User: How does an antibody grip a surface where hydrophobic side chains sit among acidic and basic ones? It has to cover the greasy parts without stranding charges away from water. The site spans helices and loops in the RNase III domain of Ribonuclease 3 1 from Nostoc sp.

The target sequence is: MYKLLMFRDDKLLRRALTHRSYVNENPEEGEHNERLEFLGDAILNFLSGEYLYRSHPDRGEDELTRRRSALVDEKQLAKFAIEVGLDFKMRLGKGAIRDGGYQNPNLLSSTFEAVIGAYYLDNN

The starting antibody Fv is: VH: EVQLVQSGAEVKKPGSSVKVSCKASGGFPDDARISWVRQAPGQGLEWMGVILPISGTTNYAQKFQGRVTITADESTSTAYMELSSLRSEDTAVYYCARDLDRGGALGSWGQGTLVTVSS VL: NFMLTQPHSVSESPGKTVTISCTRSSGSSGLYLVQWYQQRPGSAPTTVIYEVSKRPSGVPDRFSGSIDSSSNSASLTISGLKTEDEADYYCQSVEIGSWYAVFGGGTKLTVL

Modelled complex:
Amino acid sequence: MYKLLMFRDDKLLRRALTHRSYVNENPEEGEHNERLEFLGDAILNFLSGEYLYRSHPDRGEDELTRRRSALVDEKQLAKFAIEVGLDFKMRLGKGAIRDGGYQNPNLLSSTFEAVIGAYYLDNN
Amino acid sequence: EVQLVQSGAEVKKPGSSVKVSCKASGGFPDDARISWVRQAPGQGLEWMGVILPISGTTNYAQKFQGRVTITADESTSTAYMELSSLRSEDTAVYYCARDLDRGGALGSWGQGTLVTVSS
Amino acid sequence: NFMLTQPHSVSESPGKTVTISCTRSSGSSGLYLVQWYQQRPGSAPTTVIYEVSKRPSGVPDRFSGSIDSSSNSASLTISGLKTEDEADYYCQSVEIGSWYAVFGGGTKLTVL
């Protein structure tokens, strides 16, 4: 399932891509992506934990925890964000763009989490 | 709907430079990207580079590194492509294009500018 | 850096279906951001498919796009072929993370 940007509700995808800086400059846009990021963070921790538990039945909790942390750390999530093209698709305010926001690991990872949260809502 | 209007045809000598303009009617959207693509006579499309006008950030195709400069002026809603050290193989139609949906797709294309490099 | 390979030409009769392939030369199947452009003689290109399978407003639904990860390729399919579809078709993709774009060599579609 790696067509994470193929949504039935395009408005939900747009919200997931919309950073607070964009909404600050465009109040009519509506809600930014931070609540979706919160949901996506929870989903990623659950799925990565479930995957590691099932895939490595012979590994101790310390190793599983270390592996989970590596799967969901900022650099790893930013890499996933780039692989699905979020560095093209993020909706950022002018200040964030001038600050190099499209290449910012924090924004990329947060947007990836928001897309995960939105994707699960779009499928339920 | 954005329309892109480019400057007129040019004839240049080898070794000189050319600067093609691309004006966006209705202005640049805040996060619009402008790409430059050329097409030699009877040949395919060749991507040259891109600018994000709001920040001035550019990226150029490796083939044109050191010879191409892409700029933008937000006050006039105009992007520019300058190609230096011209050679006969730089004879082409040069297009500007604006991104369609932040996915690397080009949506609105300018009409093209013919640049002829001849002795 | 990668290359995109298209057939030089394809032909088909009105009312039939044609498929134009676009194959990436190397690497993993990175064709998730594949676009298709139509260019008639003397005109600028226009976008008929973006992001693999999406159509811009105004493009008929007889234009469709797909990807085949097993062969590292994308396809443009035009059903119900019309004489007005006779044009050059280019695929394009990006190297994600750099905004670096690559065009295929183009395919001349002839409608007989």

Model: Each step compares one mutation with the parent sequence, meaning the best design so far. All structures and binding effects here are computed, and none is measured. Antibody residues carry a VH or VL label, and numbering runs sequentially along each chain.

User: True or false: the VH R102G variant binds the target less tightly than the starting design does.

Model: True, it is predicted to bind less tightly. VH Arg102, in CDR-H3, lies against the target's Lys89 and Arg91, despite the like charge of Arg91. Glycine removes that side chain, and the variant cannot be placed reliably on the target. The packing may be worth more than the repulsion costs. Arginine stays.

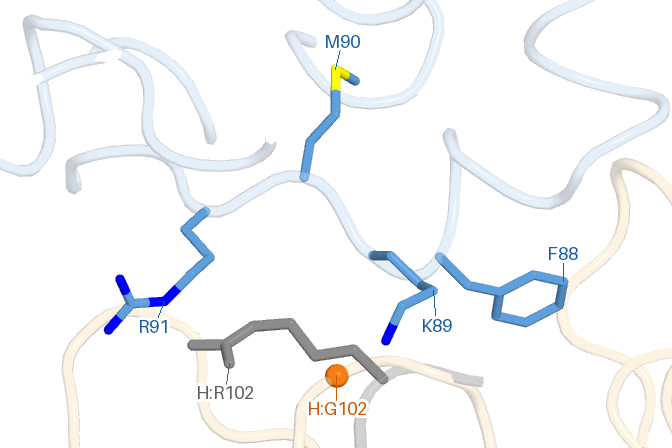
VH R102G is shown with the old side chain in gray, the new residue in orange, and target Phe88, Lys89, Met90 and Arg91 in blue. Throughout, dashed lines are the polar contacts of just the one model drawn; the text counts only contacts that most of the models share.

User: Help me understand the effect of VL I96P on how well the antibody recognises the target.

Model: Predicted recognition improves. VL Ile96, in CDR-L3, rests on the target's Ile82 and Glu83, whereas proline only grazes them. VH Ile54 also loses a backbone hydrogen bond to target Arg98, and VH Ser55 eases off target Ile97. These losses do not explain the gain, though proline restricts the backbone and might steady a useful loop shape. VL I96P joins the parent sequence.

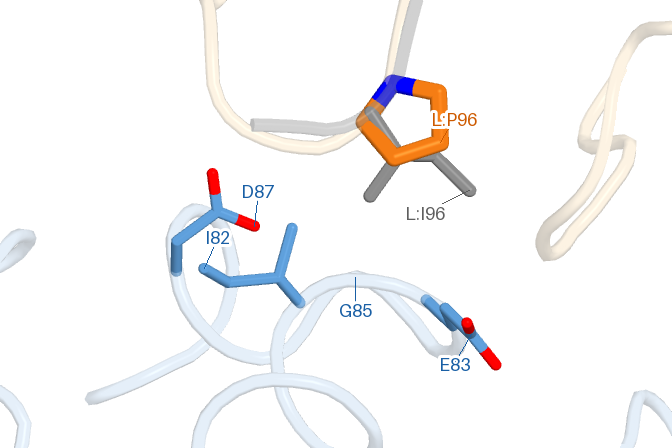
VL I96P is shown with target Ile82, Glu83, Gly85 and Asp87.

User: Is binding lost with VH R33W?

Model: Yes, predicted binding declines sharply. VH Arg33, in CDR-H1, sits against the ring of target Phe88. The tryptophan variant has no dependable modelled arrangement, so its contacts are unknown. An aromatic pairing can be favorable, but a broad, rigid indole may not fit where flexible arginine does. The parent sequence is unchanged.

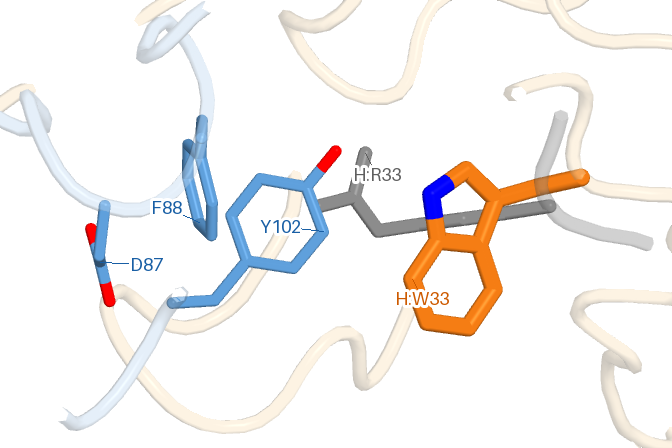
VH R33W appears with target Asp87, Phe88 and Tyr102.

User: Does VL G97Y reduce the antibody's affinity for the target?

Model: Yes, computed affinity seems to fall a long way. VL Gly97, in CDR-L3, hydrogen bonds through its backbone to target Asp87. Where the tyrosine variant sits is uncertain. Glycine permits close approaches and backbone angles that other residues find difficult, and either could matter here, so it is kept.

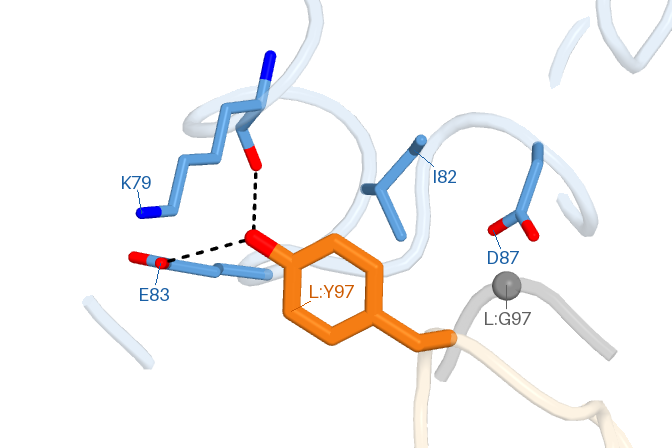
VL G97Y is drawn with target Lys79, Ile82, Glu83 and Asp87.

User: Is the VH R102Y variant worse at binding than the parent sequence?

Model: Yes, it is predicted to be far worse. Tyrosine removes the positive charge beside target Arg91, but no trustworthy geometry emerges to show it replacing arginine's packing there or on target Lys89. Since glycine also does worse, I infer that a long, flexible side chain suits this position. VH Arg102 remains.

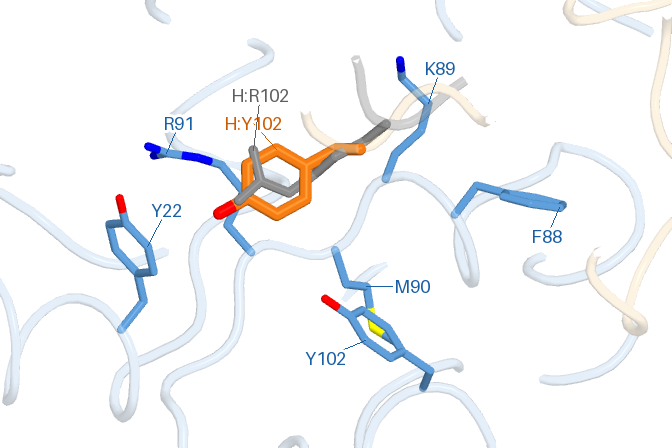
VH R102Y is shown among target Tyr22, Phe88, Lys89 and Arg91.

User: If we introduce VH G103T, should we expect the antibody to improve?

Model: Yes, improvement is expected. VH Gly103, in CDR-H3, only brushes target Phe88 and Lys89, and threonine just brushes Phe88. The larger changes lie elsewhere: VL Leu33 settles onto target Phe88, VL Glu51 meets target Met1, and VL Trp99 gains a hydrogen bond to target Asp87 as VL Gly97 loses its own. Threonine may therefore act indirectly, by shaping the loop and its neighbours. It is carried forward with VL Pro96.

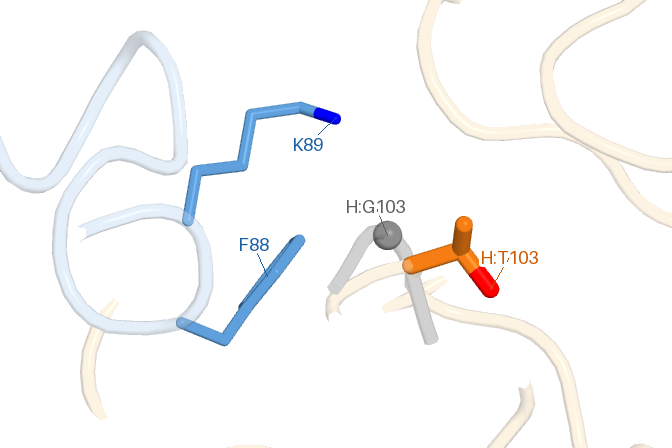
VH G103T appears beside target Phe88 and Lys89.

User: True or false: the VH I54Q variant binds less tightly than this parent sequence.

Model: True, and the predicted loss is large. VH Ile54, in CDR-H2, nestles against target Lys94, Ile97 and Arg98, while glutamine keeps only Lys94. VH Asp30 loses its packing and salt bridge with that lysine, and VL Tyr32 leaves target Tyr2. New hydrogen bonds from VH Arg33 and VL Trp99 to the target backbone do not compensate. Lysine and arginine have hydrocarbon stems, so this patch probably prefers a hydrophobic partner despite its charges. Isoleucine stays.

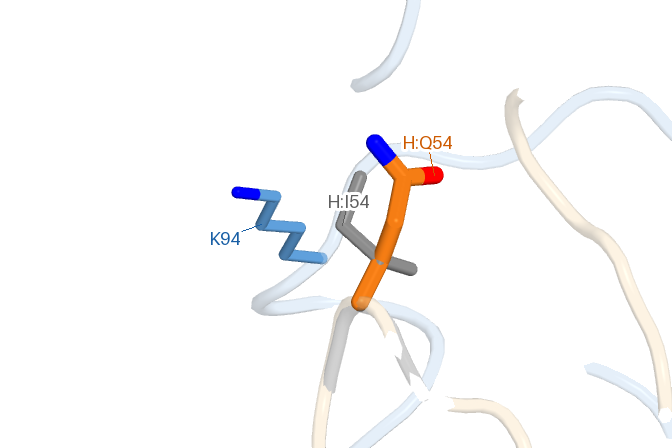
VH I54Q is shown with target Lys94, with the old antibody laid onto the new pose.

User: What effect does VL E51F have on recognition of the target?

Model: Recognition is predicted to suffer. VL Glu51, in CDR-L2, forms a salt bridge with target Lys89 and contacts target Met1. Phenylalanine trades both for contact with target Leu5. The backbones of VH Asp101 and VL Gly97 gain hydrogen bonds to target Lys89 and Asp87 respectively, but the charge pair seems more valuable. Glutamate is retained.

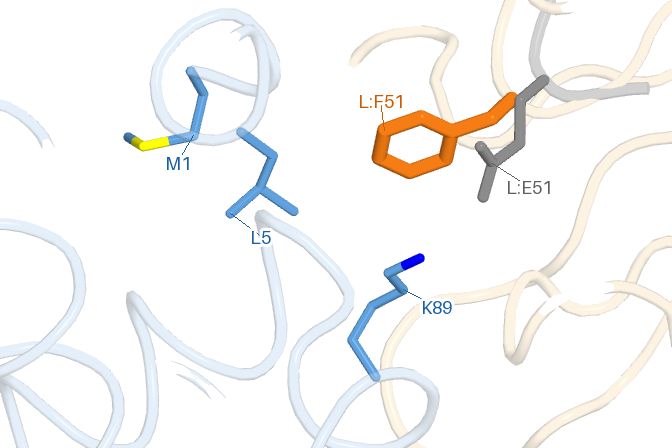
VL E51F is drawn with target Met1, Leu5 and Lys89.

User: Is binding lost with VH T103S?

Model: No, predicted binding is preserved. Serine, like threonine, makes only glancing contact with target Phe88. Threonine's extra methyl group thus appears dispensable, and either small hydroxyl-bearing residue may support CDR-H3 similarly. With nothing gained, the parent sequence keeps threonine.

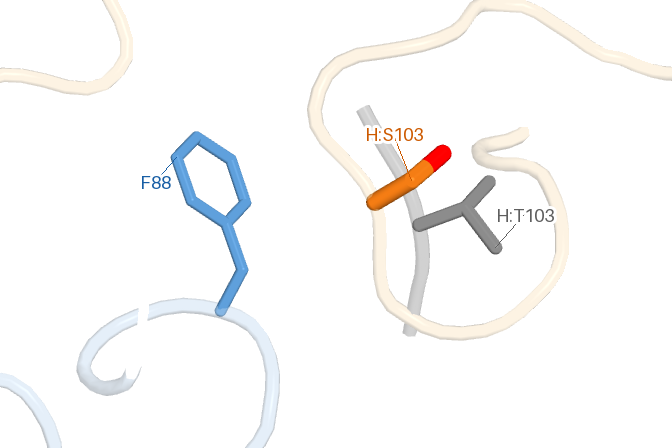
VH T103S appears beside target Phe88.

User: Does VH R102G reduce affinity now that VL Pro96 and VH Thr103 are present?

Model: Yes, modelled affinity again seems to decrease. This time glycine can be placed, and its backbone hydrogen bonds to target Lys89. Arginine's packing against target Lys89 and Arg91 is gone, however. Even a new bond and relief from repulsion apparently cannot repay that loss, so arginine stays.

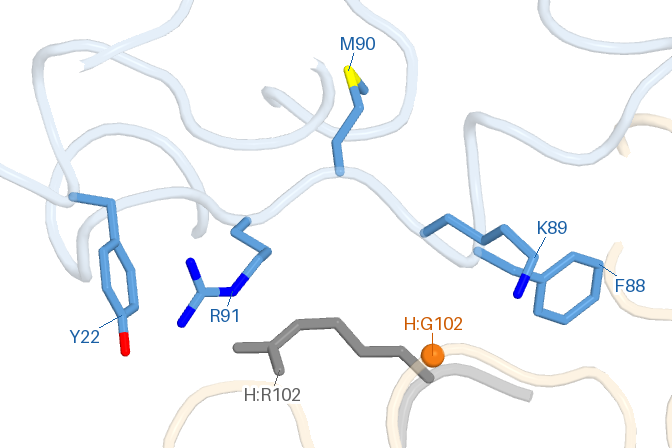
VH R102G is shown with target Tyr22, Phe88, Lys89, Met90 and Arg91.

User: Is the VH S55D variant worse at binding than the parent sequence?

Model: Yes, it is computed to be worse. At this CDR-H2 position, serine and aspartate both merely skim target Ile97 and Arg98, and the new acid forms no salt bridge. Meanwhile VH Arg33 loses a hydrogen bond to the backbone of target Asp87, and VL Glu51 parts from target Met1. Aspartate may pay for shedding water without finding a partner. Serine is kept.

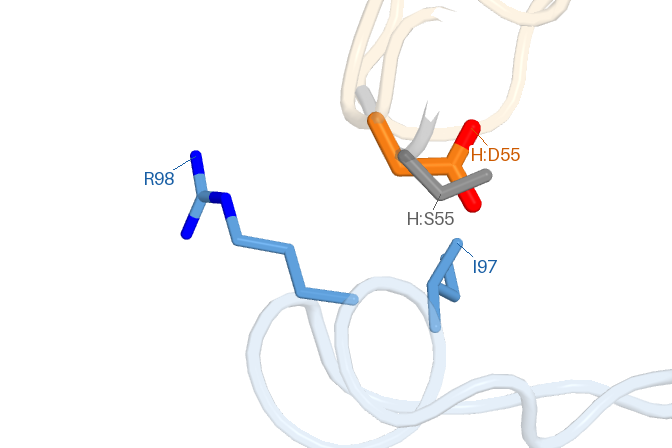
VH S55D is drawn with target Ile97 and Arg98.

User: If we introduce VH D30M, should we expect an improvement?

Model: No, expect a decline. VH Asp30, in CDR-H1, both lies against target Lys94 and pairs with its charge. Methionine keeps the contact but cannot make the salt bridge. VH Ser55 gains packing with target Arg98, while VL Trp99 loses its hydrogen bond to target Asp87. The missing polar interactions plausibly account for the decline, and aspartate remains.

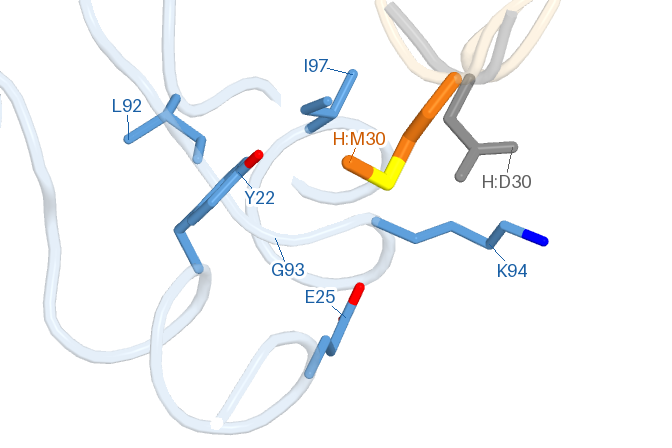
VH D30M appears among target Tyr22, Glu25, Lys94 and Ile97.

User: True or false: the VH T103Y variant binds less tightly than the parent sequence does.

Model: True, it is predicted to bind much less tightly. Threonine scarcely reaches target Phe88, yet that need not mean there is room for a ring. The tyrosine variant yields no reliable placement, so crowding is only an inference. Taken with glycine and serine, it suggests that a small side chain is better than none or a bulky one. Threonine stays.

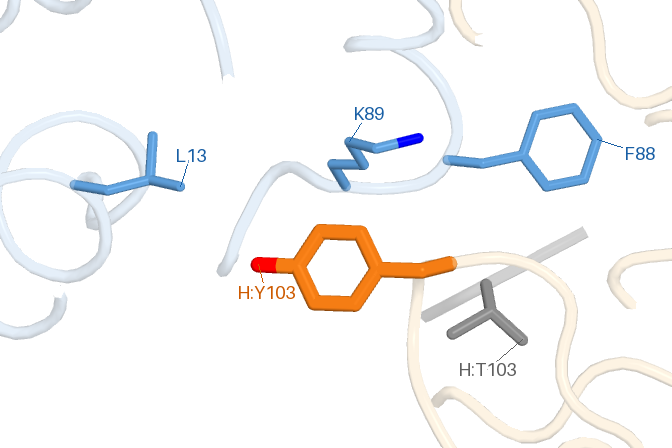
VH T103Y is shown with target Leu13, Phe88 and Lys89.

User: I wonder how VL L33H affects recognition of the target.

Model: Predicted recognition improves greatly. VL Leu33, in CDR-L1, leans on target Phe88, whereas histidine hydrogen bonds to the backbone of target Glu83. VL Pro96 now packs against Phe88, and the backbones of VH Arg102 and VL Gly97 gain hydrogen bonds to target Lys89 and Asp87 respectively. VL Glu51 loses its contact with target Met1. Histidine's polar ring seems to satisfy a backbone group that leucine cannot, while its neighbours keep the phenyl ring covered. VL L33H enters the parent sequence.

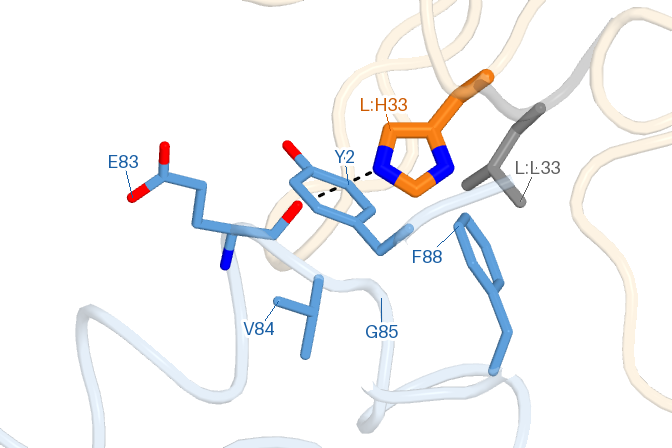
VL L33H is drawn with target Tyr2, Glu83, Val84, Gly85 and Phe88.

User: Is binding lost with VL G97L?

Model: Yes, modelled binding declines steeply. Leucine keeps the backbone hydrogen bonds that glycine now makes to target Asp87 and Gln103, and adds packing against both and target Ile82. VH Ile54 also regains its backbone bond to target Arg98. However, VL His33 swaps its bond to target Glu83 for contact with target Phe88, VL Pro96 leaves that ring, and VL Tyr32 leaves target Tyr2. Added bulk seems to unsettle the surrounding loops, which would fit the tyrosine result here too. Glycine is retained.

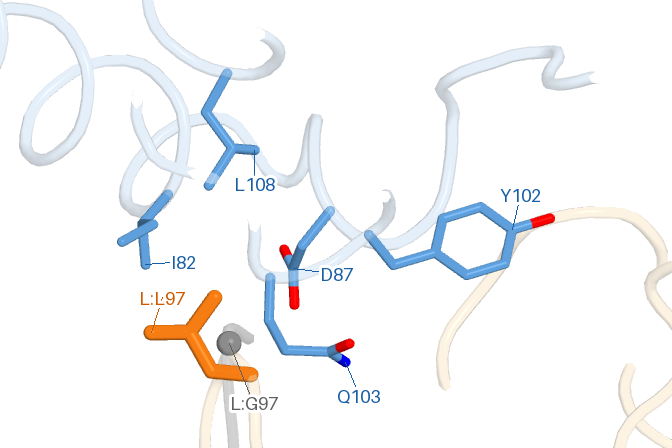
VL G97L appears with target Ile82, Asp87, Tyr102, Gln103 and Leu108.

User: Does VL Y32S reduce affinity for the target?

Model: No, predicted affinity seems steady. VL Tyr32, in CDR-L1, rests against target Tyr2, which serine hardly reaches. That aromatic contact apparently contributes little overall. The parent sequence keeps tyrosine.

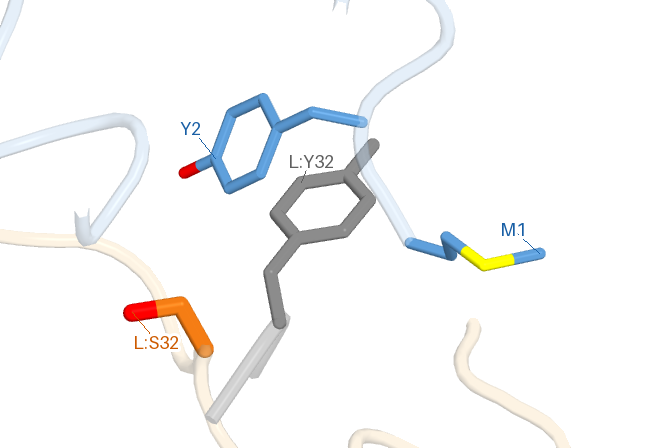
VL Y32S is shown with target Met1 and Tyr2.

User: Which design comes out best overall?

Model: It combines VL I96P, VH G103T and VL L33H. It is predicted to bind far better than the start, and its interface is modelled with confidence.

Its sequence is: VH: EVQLVQSGAEVKKPGSSVKVSCKASGGFPDDARISWVRQAPGQGLEWMGVILPISGTTNYAQKFQGRVTITADESTSTAYMELSSLRSEDTAVYYCARDLDRTGALGSWGQGTLVTVSS VL: NFMLTQPHSVSESPGKTVTISCTRSSGSSGLYHVQWYQQRPGSAPTTVIYEVSKRPSGVPDRFSGSIDSSSNSASLTISGLKTEDEADYYCQSVEPGSWYAVFGGGTKLTVL

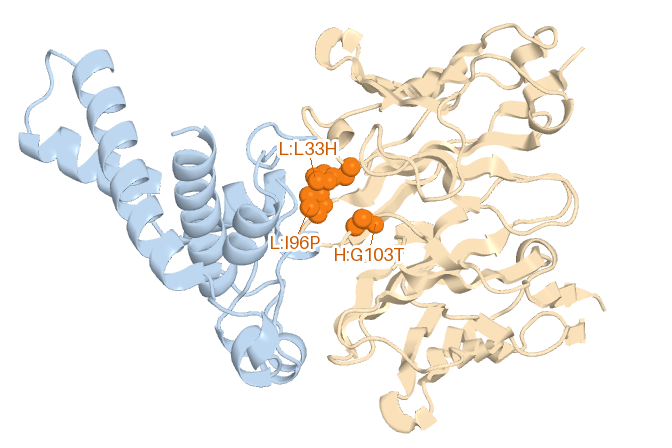
The whole final complex shows the target in pale blue and the antibody in pale orange, with side chains that differ from the start as orange spheres.

User: What does this target want from a binder?

Model: The predictions favor hydrophobic cover with well-placed polar partners. In the best design, VH Arg33 and VL Val94, Pro96 and Trp99 surround target Phe88. VH Ile54 covers target Lys94, Ile97 and Arg98, with VH Leu52 alongside. The roles of VH Leu52, VL Val94 and VL Trp99 rest on modelled contacts alone.

Around that core, they favor histidine at VL 33 to reach the backbone of target Glu83, glutamate at VL 51 opposite target Lys89, and long, flexible arginine at VH 102. Aspartate is preferred to methionine at VH 30, although its salt bridge is absent from the final model. The loops fare best with proline at VL 96, glycine at VL 97, and threonine or serine at VH 103, while VL 32 tolerates a smaller residue.

The predictions argue against bulk at VL 97 or VH 103, the aromatic replacements at VH 33, VH 102 and VL 51, glycine at VH 102, polar glutamine at VH 54, and an unpaired acid at VH 55.